Engineer: Which surface does the binder cover on SarZ, the HTH-type transcriptional regulator from Methanosarcina siciliae? Here are the sequences.

Target: MPDIVEDEILRRVWKLGNALVKYRNESLKDQDLTSVQAEVISFILKNEDKAEINLLDVQKHLALTHPTVIGIAKRLEEKSFIKREQSKTDARYTSLKLTKKGLEFRNVLSKKAAENEEILLQGMKDDERKEFNRLLGIALKNMTEKRE

Starting binder: SSFESIDELADEMKDFIRDEMSDILDEEDIDSLEELLDEIQESGSIFALFSLQILVEDLGGDSPDSSSARVSSLFDQLEEMIERLFDEFIDSQ

The predicted pose of the binder on its target:
């Protein structure tokens, strides 16, 4: 019954994305964060030693459009996880900084991310995980570069 | 054809957002949702479709009335429309 159909890869990518978001949202309910909000915080945390992280950096990292990232940043700021400031290097851009509340989530988010990644990759050997990640990177680049 | 169905679904979604959700979404979020729907209609962008889904899921998860049966039902309906939109996109390939 679940045999591969000709357009199955694109449909599976969509369904996998949906499943990951729903799974992560459930695991984050008690943290007052959505999946994508946690992803933004995680990105800023991983780059905290950089002089500046702006909205465009988040757009590129998450492969999301400007309207979507603006909305996410607005809600994170409303909940005091981040502050939005005018960029020091280019006044046209918005800089993002974690508040104390945002920084306190480092260990929780790192632990949950590791757990979710292991669930996703369960049953794959180390070389298969590396190849899967490489192939996903190619596909993501194909889909994001066509937008430009 | 499938592109005609995409246009009709996107228009239905814009109407639903304006008619049913304007009391729980601020104008900036409504504008963002409509901009993404416009891009999907104009270019058939899977990128815009993924972004639309993420924005809807973020809004639903962050709603101040998230325990409300009405609000939960409205976001469930919007997510169902996104699934229909995605299915039409795939079928148009």
């Amino acid at each position: 019954m679940p045999d591969i159909v000709e357009d199955e890869i694109l449909r599976r990518v969509w369904k996998l994305g949906n499943a990951l978001v729903k799974y992560r949202n459930e695991s984050l309910k008690d943290q007052d964060l959505t999946s994508v909000q946690a992803e933004v915080i995680s990105f800023i945390l991983k780059n905290e030693d950089k002089a500046e992280i702006n909205l465009l950096d988040v757009q590129k990292h998450l492969a999301l459009t400007h309207p979507t990232v603006i909305g996410i940043a607005k809600r994170l700021e409303e909940k005091s996880f981040i502050k939005r400031e005018q960029s020091k290097t280019d006044a046209r851009y918005t800089s993002l900084k974690l508040t104390k509340k945002g920084l306190e989530f480092r260990n929780v988010l790192s632990k949950k991310a590791a757990e979710n990644e292991e669930i996703l990759l369960q049953g794959m050997k180390d070389d298969e995980r590396k190849e899967f990640n490489r192939l996903l990177g190619i596909a993501l680049k194909n889909m994001t570069e066509k937008r430009e | 054809s499938s592109f005609e169905s995409i246009d009709e679904l996107a228009d239905e979604m814009k109407d639903f957002i304006r008619d049913e959700m304007s009391d729980i979404l601020d104008e900036e979020d409504i504008d963002s949702l409509e901009e993404l729907l416009d891009e999907i209609q104009e270019s058939g962008s899977i990128f815009a479709l993924f972004s639309l889904q993420i924005l809807v899921e973020d809004l639903g998860g962050d709603s101040p009335d998230s325990s409300s049966a009405r609000v939960s039902s409205l976001f469930d309906q919007l997510e169902e429309m996104i699934e229909r939109l995605f299915d039409e996109f795939i079928d148009s390939q």

Analyst: It covers a mostly helical surface, running from the target's Arg11, Trp14 and Asn18, past Val36 and Gln37, to a loop at Thr65 and a helix bearing Lys74, Arg75 and Lys79. Binder helices 2, 3 and 4 lie against it. All structures and binding effects here come from a prediction model, with none measured in a laboratory.

Engineer: Each candidate is compared with the template, the best binder so far. What does E28D do to the starting design?

Analyst: Binder Glu28, in helix 2, forms a salt bridge with target Lys74. Shortening it leaves predicted binding about the same, so the template stays. Aspartate hardly reaches the lysine, which suggests this bridge is dispensable while binder Asp26 and Asp29 also serve it.

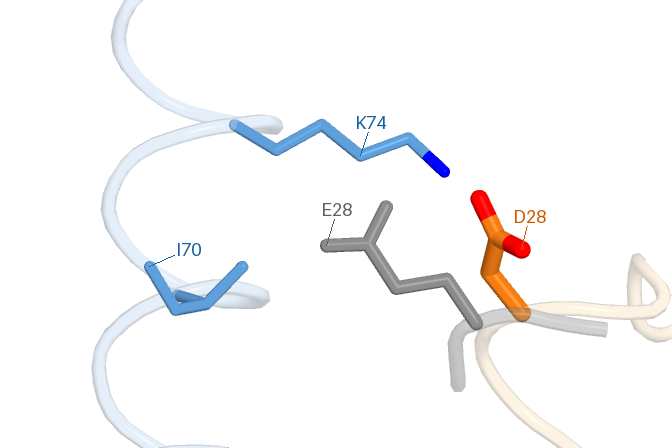
E28D beside target Ile70 and Lys74, with the old side chain gray, the new one orange and target residues blue. The close-ups each come from a single predicted structure, whose polar contacts are dashed; the text follows the consensus of the predictions, so the two can differ.

Engineer: What about L59Y/F86W?

Analyst: Leu59 in binder helix 3 rests against target Arg75, and Phe86 in helix 4 against Arg11 and Trp14. The calculation disfavors the pair. Tyrosine adds target Gly71, but tryptophan loses Arg11, and binder Leu49 and Phe50 leave Trp14. Extra bulk may disturb that cluster, though neither change is isolated.

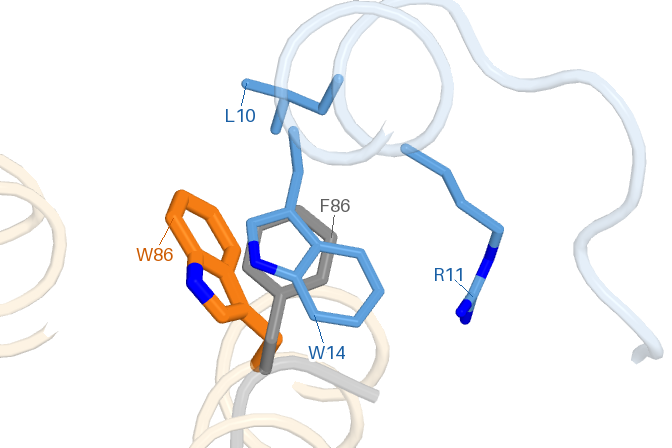
F86W with target Leu10, Arg11 and Trp14.

Engineer: And L59A/E79D?

Analyst: This trims the leucine on target Arg75 and shortens binder Glu79, which bridges from helix 4 to target Lys22. It is predicted to diminish binding. Alanine only grazes Arg75 and aspartate finds no stable partner, so lost reach at either position could be responsible.

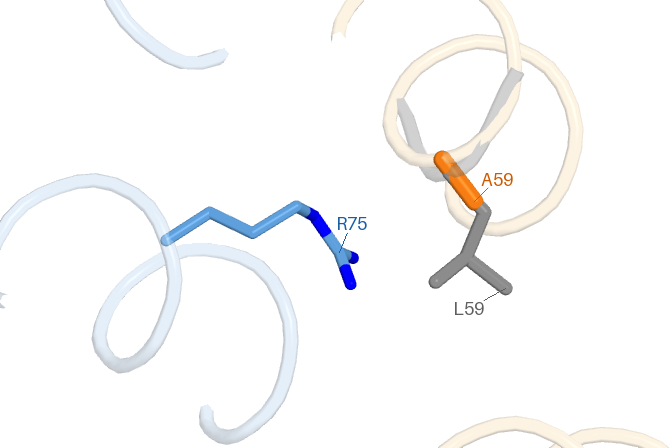
L59A with target Arg75.

Engineer: How does L55W/D58Y fare?

Analyst: Both sit in binder helix 3. Leu55 lies on target Thr68, while Asp58 hydrogen-bonds to Thr34 and Gln37, touches Val36 and pairs with Arg75. The candidate is strongly disfavored by the calculation. The model cannot place the binder reliably, so there are no new contacts to interpret. Two large rings may simply not fit.

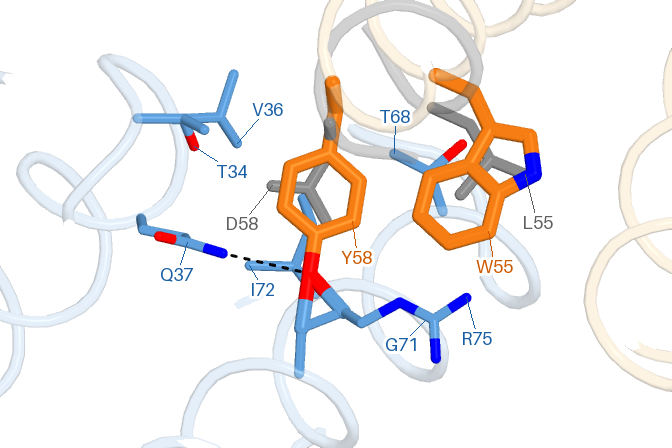
L55W/D58Y with target Thr34, Val36, Gln37, Thr68, Gly71, Ile72 and Arg75.

Engineer: What happens with A48E/D58N?

Analyst: Binder Ala48, in helix 3, only brushes target Thr65, and Asp58 holds the polar network just described. Predicted binding falls. Glu48 remains peripheral. Asn58 keeps the Gln37 hydrogen bond and gains one to the target's Gly71 backbone, but loses Thr34 and the Arg75 salt bridge. The missing charge is a plausible cause, although Glu48 may contribute.

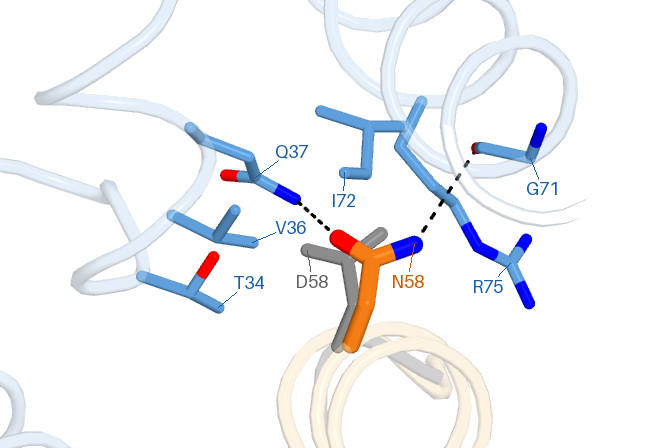
D58N with target Thr34, Val36, Gln37, Gly71, Ile72 and Arg75.

Engineer: Where does S66R/E83D lead?

Analyst: Neither Ser66, in a binder loop, nor Glu83, in helix 4, has a lasting target contact. The pair is predicted to boost binding and becomes the template. Arg66 still has no partner, whereas Asp83 hydrogen-bonds to target Trp14. The shorter acid may sit well for the indole NH, but the two changes share the result.

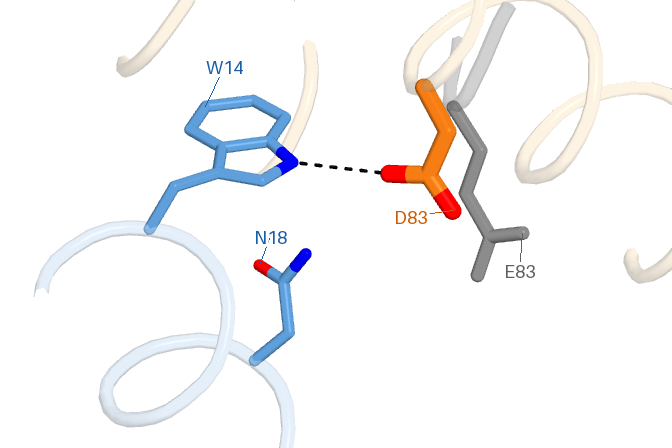
E83D with target Trp14 and Asn18.

Engineer: On that template, what does L36W/E79R do?

Analyst: Leu36 in binder helix 2 meets target Thr65, and Glu79 pairs with Lys22. Predicted binding drops sharply. Trp36 adds a hydrogen bond to target Thr68, but binder Ser51 loses Thr65, and Arg79 has no stable contact. Crowding at the loop and charge reversal near Lys22 could both hurt.

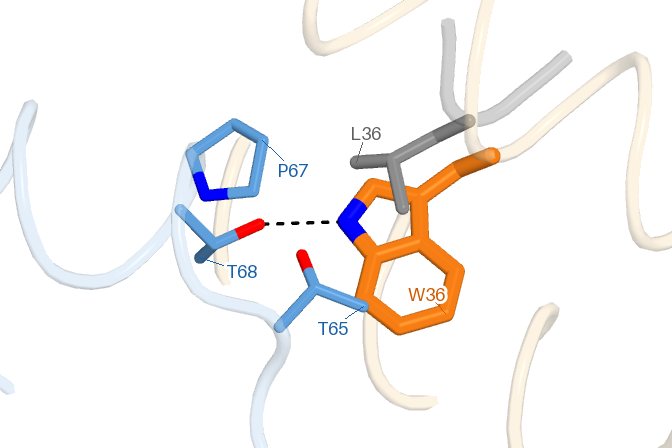
L36W with target Thr65, Pro67 and Thr68.

Engineer: What about S51D alone?

Analyst: Binder Ser51, in helix 3, hydrogen-bonds to the backbone of target Thr65 and uses its own backbone to bond to Thr68. The calculation is indifferent, and serine stays. Aspartate adds a Thr65 hydrogen bond and a salt bridge to target Arg147, but the Thr68 bond goes, as does binder Leu55's contact there. Gains and losses seem to cancel.

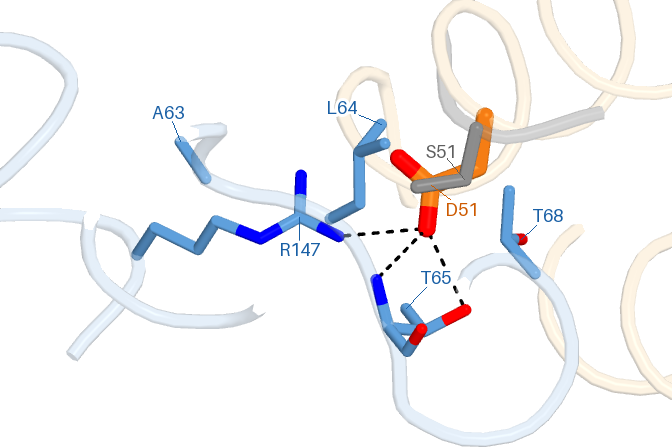
S51D with target Ala63, Leu64, Thr65, Thr68 and Arg147.

Engineer: How about D62I/F86Q?

Analyst: Asp62, in binder helix 3, bonds to target Gln37, touches Arg75 and pairs with Lys79, though it lies near the like-charged Asp32. Phe86 covers Arg11 and Trp14. The calculation heavily disfavors this candidate. Isoleucine barely reaches Lys79, and glutamine keeps Trp14 and bonds to Asn18 but leaves Arg11. Those losses probably outweigh any relief from repulsion.

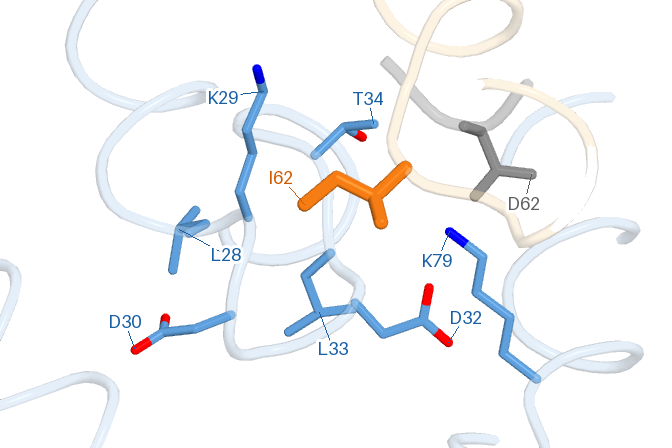
D62I with target Lys29, Asp32, Thr34, Lys79 and nearby residues.

Engineer: And D29R/F50M?

Analyst: Asp29 in binder helix 2 bridges to target Lys74 and Arg75, while Phe50 in helix 3 lies against Trp14. This is predicted to diminish binding greatly. Arg29 puts positive charge beside Arg75, binder Asp26 loses Lys74, and methionine scarcely meets Trp14. Repulsion and lost aromatic packing are both credible causes.

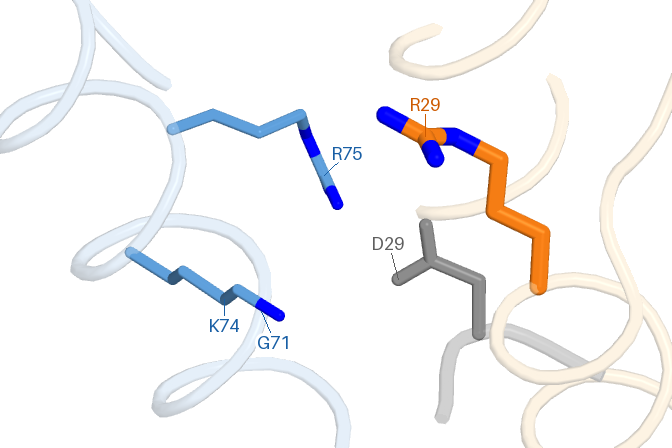
D29R with target Gly71, Lys74 and Arg75.

Engineer: What does L49Y do by itself?

Analyst: Leu49, in binder helix 3, is another neighbor of target Trp14. The change is disfavored by the calculation. Tyrosine still touches Trp14, but binder Phe86 loses target Arg11, so the larger ring may be shifting the surrounding side chains.

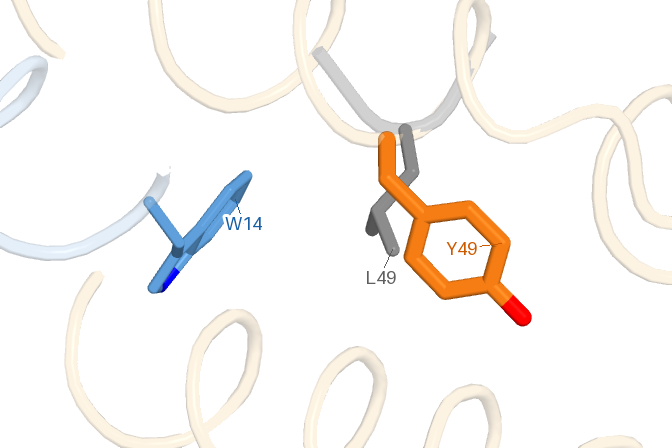
L49Y with target Trp14.

Engineer: What is the result for D83M/F86A?

Analyst: Binder Asp83 hydrogen-bonds to target Trp14, next to Phe86 on Trp14 and Arg11. Binding is predicted to weaken. Methionine lacks that bond and just skims target Asn18. Alanine keeps only Trp14, which binder Ile82 now leaves. Both changes thin the contacts around the indole, so either could account for it.

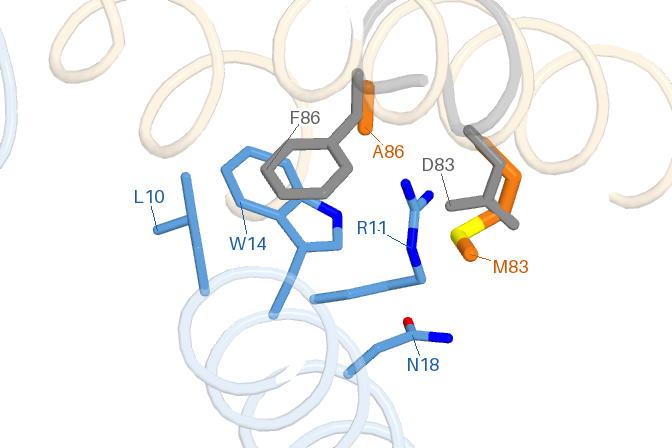
D83M/F86A with target Leu10, Arg11, Trp14 and Asn18.

Engineer: And L49W/F86I?

Analyst: Binder Leu49 and Phe86 approach target Trp14 from different helices, with Phe86 also on Arg11. The model predicts a large loss of binding. Both replacements touch Trp14, yet position 86 loses Arg11, and binder Ile82 and Asp83 lose Trp14. Shape appears to matter here beyond being hydrophobic.

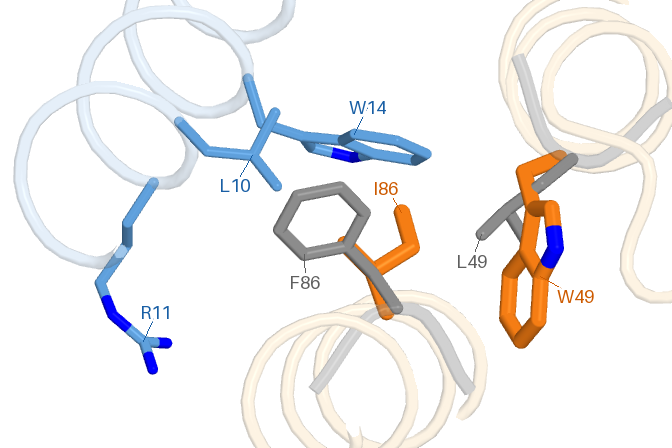
L49W/F86I with target Leu10, Arg11 and Trp14.

Engineer: What follows from L49Q/I90L?

Analyst: Leu49 touches target Trp14, and Ile90, late in binder helix 4, touches Leu10 and Arg11. The calculation comes down strongly against the pair. Leu90 keeps both partners, while Gln49 hardly meets Trp14 and binder Phe86 again leaves Arg11. That makes position 49 the likelier cause, without isolating it.

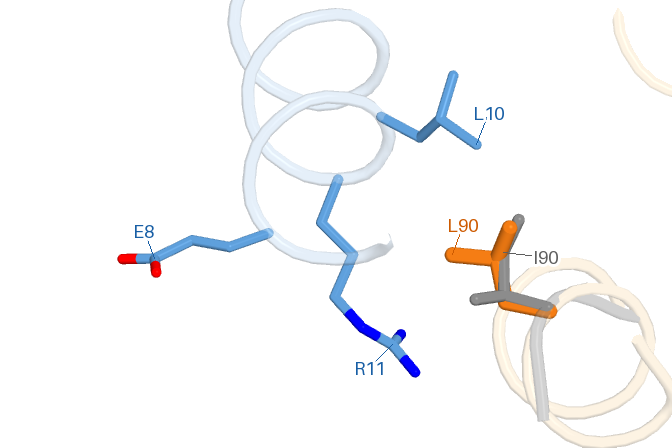
I90L with target Glu8, Leu10 and Arg11.

Engineer: How does Q53N compare?

Analyst: In the current template, Gln53 of binder helix 3 rests on target Trp14 and Asn18. The change is favored by the calculation and is carried forward. Asparagine keeps Trp14 and hydrogen-bonds to Asn18. Glutamine makes such a bond in the starting design too, so the shorter amide may simply hold it more comfortably.

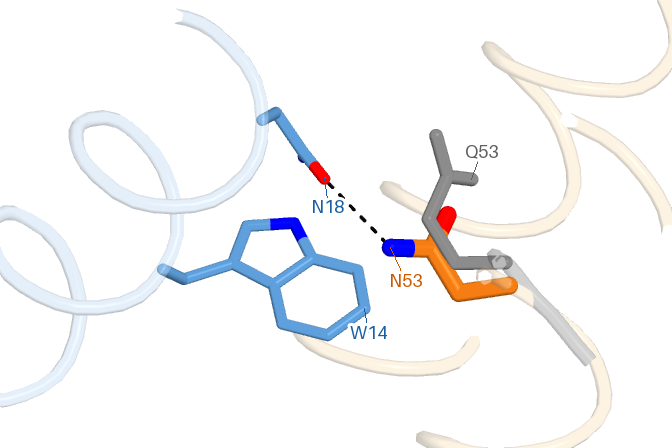
Q53N with target Trp14 and Asn18.

Engineer: What about S51D/E57L on this template?

Analyst: Binder Ser51 bonds to target Thr65 and Thr68, and Glu57 in helix 3 touches Val21 and bridges to Lys22. Predicted binding is essentially unchanged, so neither is adopted. Asp51 bonds to both threonines and pairs with target Arg147. Leu57 trades its salt bridge for packing on Lys22 and a backbone bond to Asn25. Binder Ile54 and Leu55 lose Thr68, perhaps offsetting the gains.

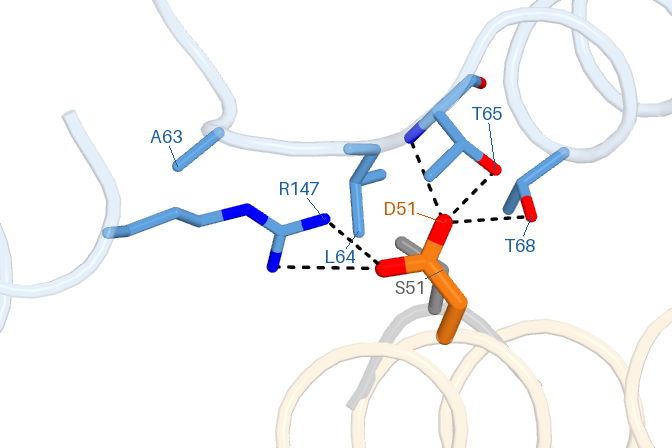
S51D with target Ala63, Leu64, Thr65, Thr68 and Arg147.

Engineer: And N53W?

Analyst: Binder Asn53 touches target Trp14 and hydrogen-bonds to Asn18. Replacing it is predicted to diminish binding. Tryptophan spreads across Trp14, Asn18, Val21 and Lys22 but gives up the hydrogen bond. Together with the glutamine comparison, this suggests that a compact polar fit matters more than broad coverage.

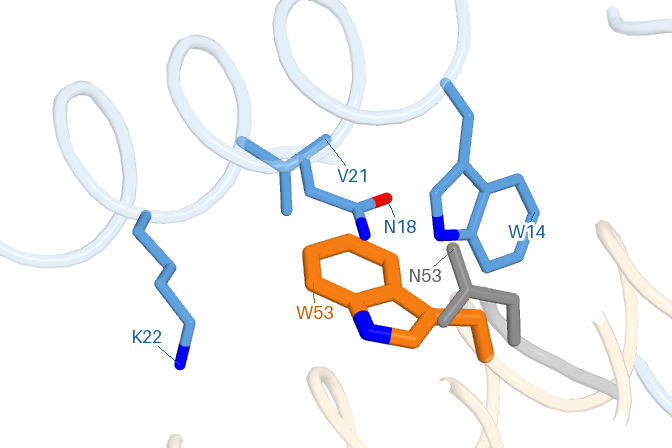
N53W with target Trp14, Asn18, Val21 and Lys22.

Engineer: What does F47M/D58I do?

Analyst: Phe47, in binder helix 3, now only brushes target Ala63 and Thr65, while Asp58 engages Thr34, Val36, Gln37 and Arg75. The candidate is sharply disfavored. Met47 rests on target Ala63. Ile58 contacts Thr34, Val36, Ile72 and Arg75 without hydrogen bonds or a salt bridge. Losing the aspartate is the likely cost, though it is never replaced on its own.

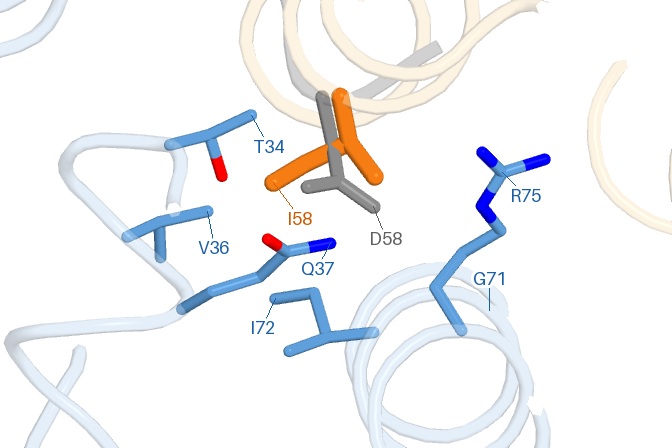
D58I with target Thr34, Val36, Gln37, Gly71, Ile72 and Arg75.

Engineer: Which design comes out best overall?

Analyst: The one carrying Q53N/S66R/E83D. It is favored far above the start, and its interface is predicted with confidence. Its Arg66 lies near the like-charged target Lys29, so the contacts show no benefit from that change.

Final binder: SSFESIDELADEMKDFIRDEMSDILDEEDIDSLEELLDEIQESGSIFALFSLNILVEDLGGDSPDRSSARVSSLFDQLEEMIDRLFDEFIDSQ

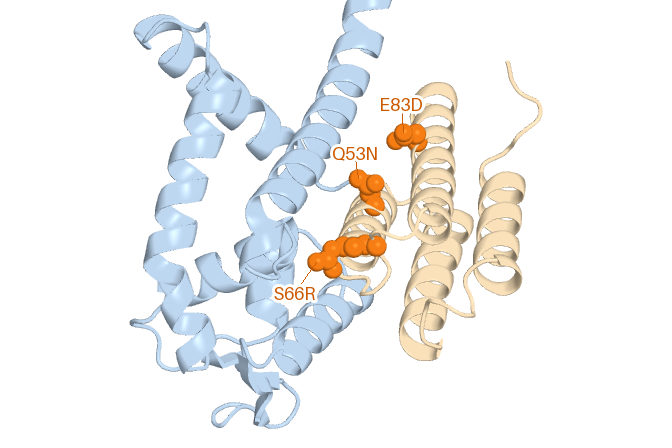
The final complex, with the target pale blue, the binder pale orange and side chains that differ from the start as orange spheres.

Engineer: So what does this target want from a binder?

Analyst: The predictions favor a closely fitted cluster around target Trp14: leucine at binder position 49, phenylalanine at 50 and 86, and short polar groups at 53 and 83, with Asn53 bonding to target Asn18. Binder Ile54, Leu55, Leu59 and Ile90 supply further packing.

They also favor acids facing the target's basic residues: binder Asp29 at Lys74 and Arg75, Asp58 at Arg75 and Gln37, Asp62 at Lys79, and Glu79 at Lys22. Binder positions 28 and 51 tolerate aspartate, and 57 accepts leucine alongside Asp51.

The calculation disfavors candidates that neutralize or reverse the acids at 29, 58, 62 or 79, or add larger rings at 36, 49, 53, 55, 59 or 86. The evidence is clearest at 49 and 53, where single changes isolate the effect. Elsewhere it rests on pairs.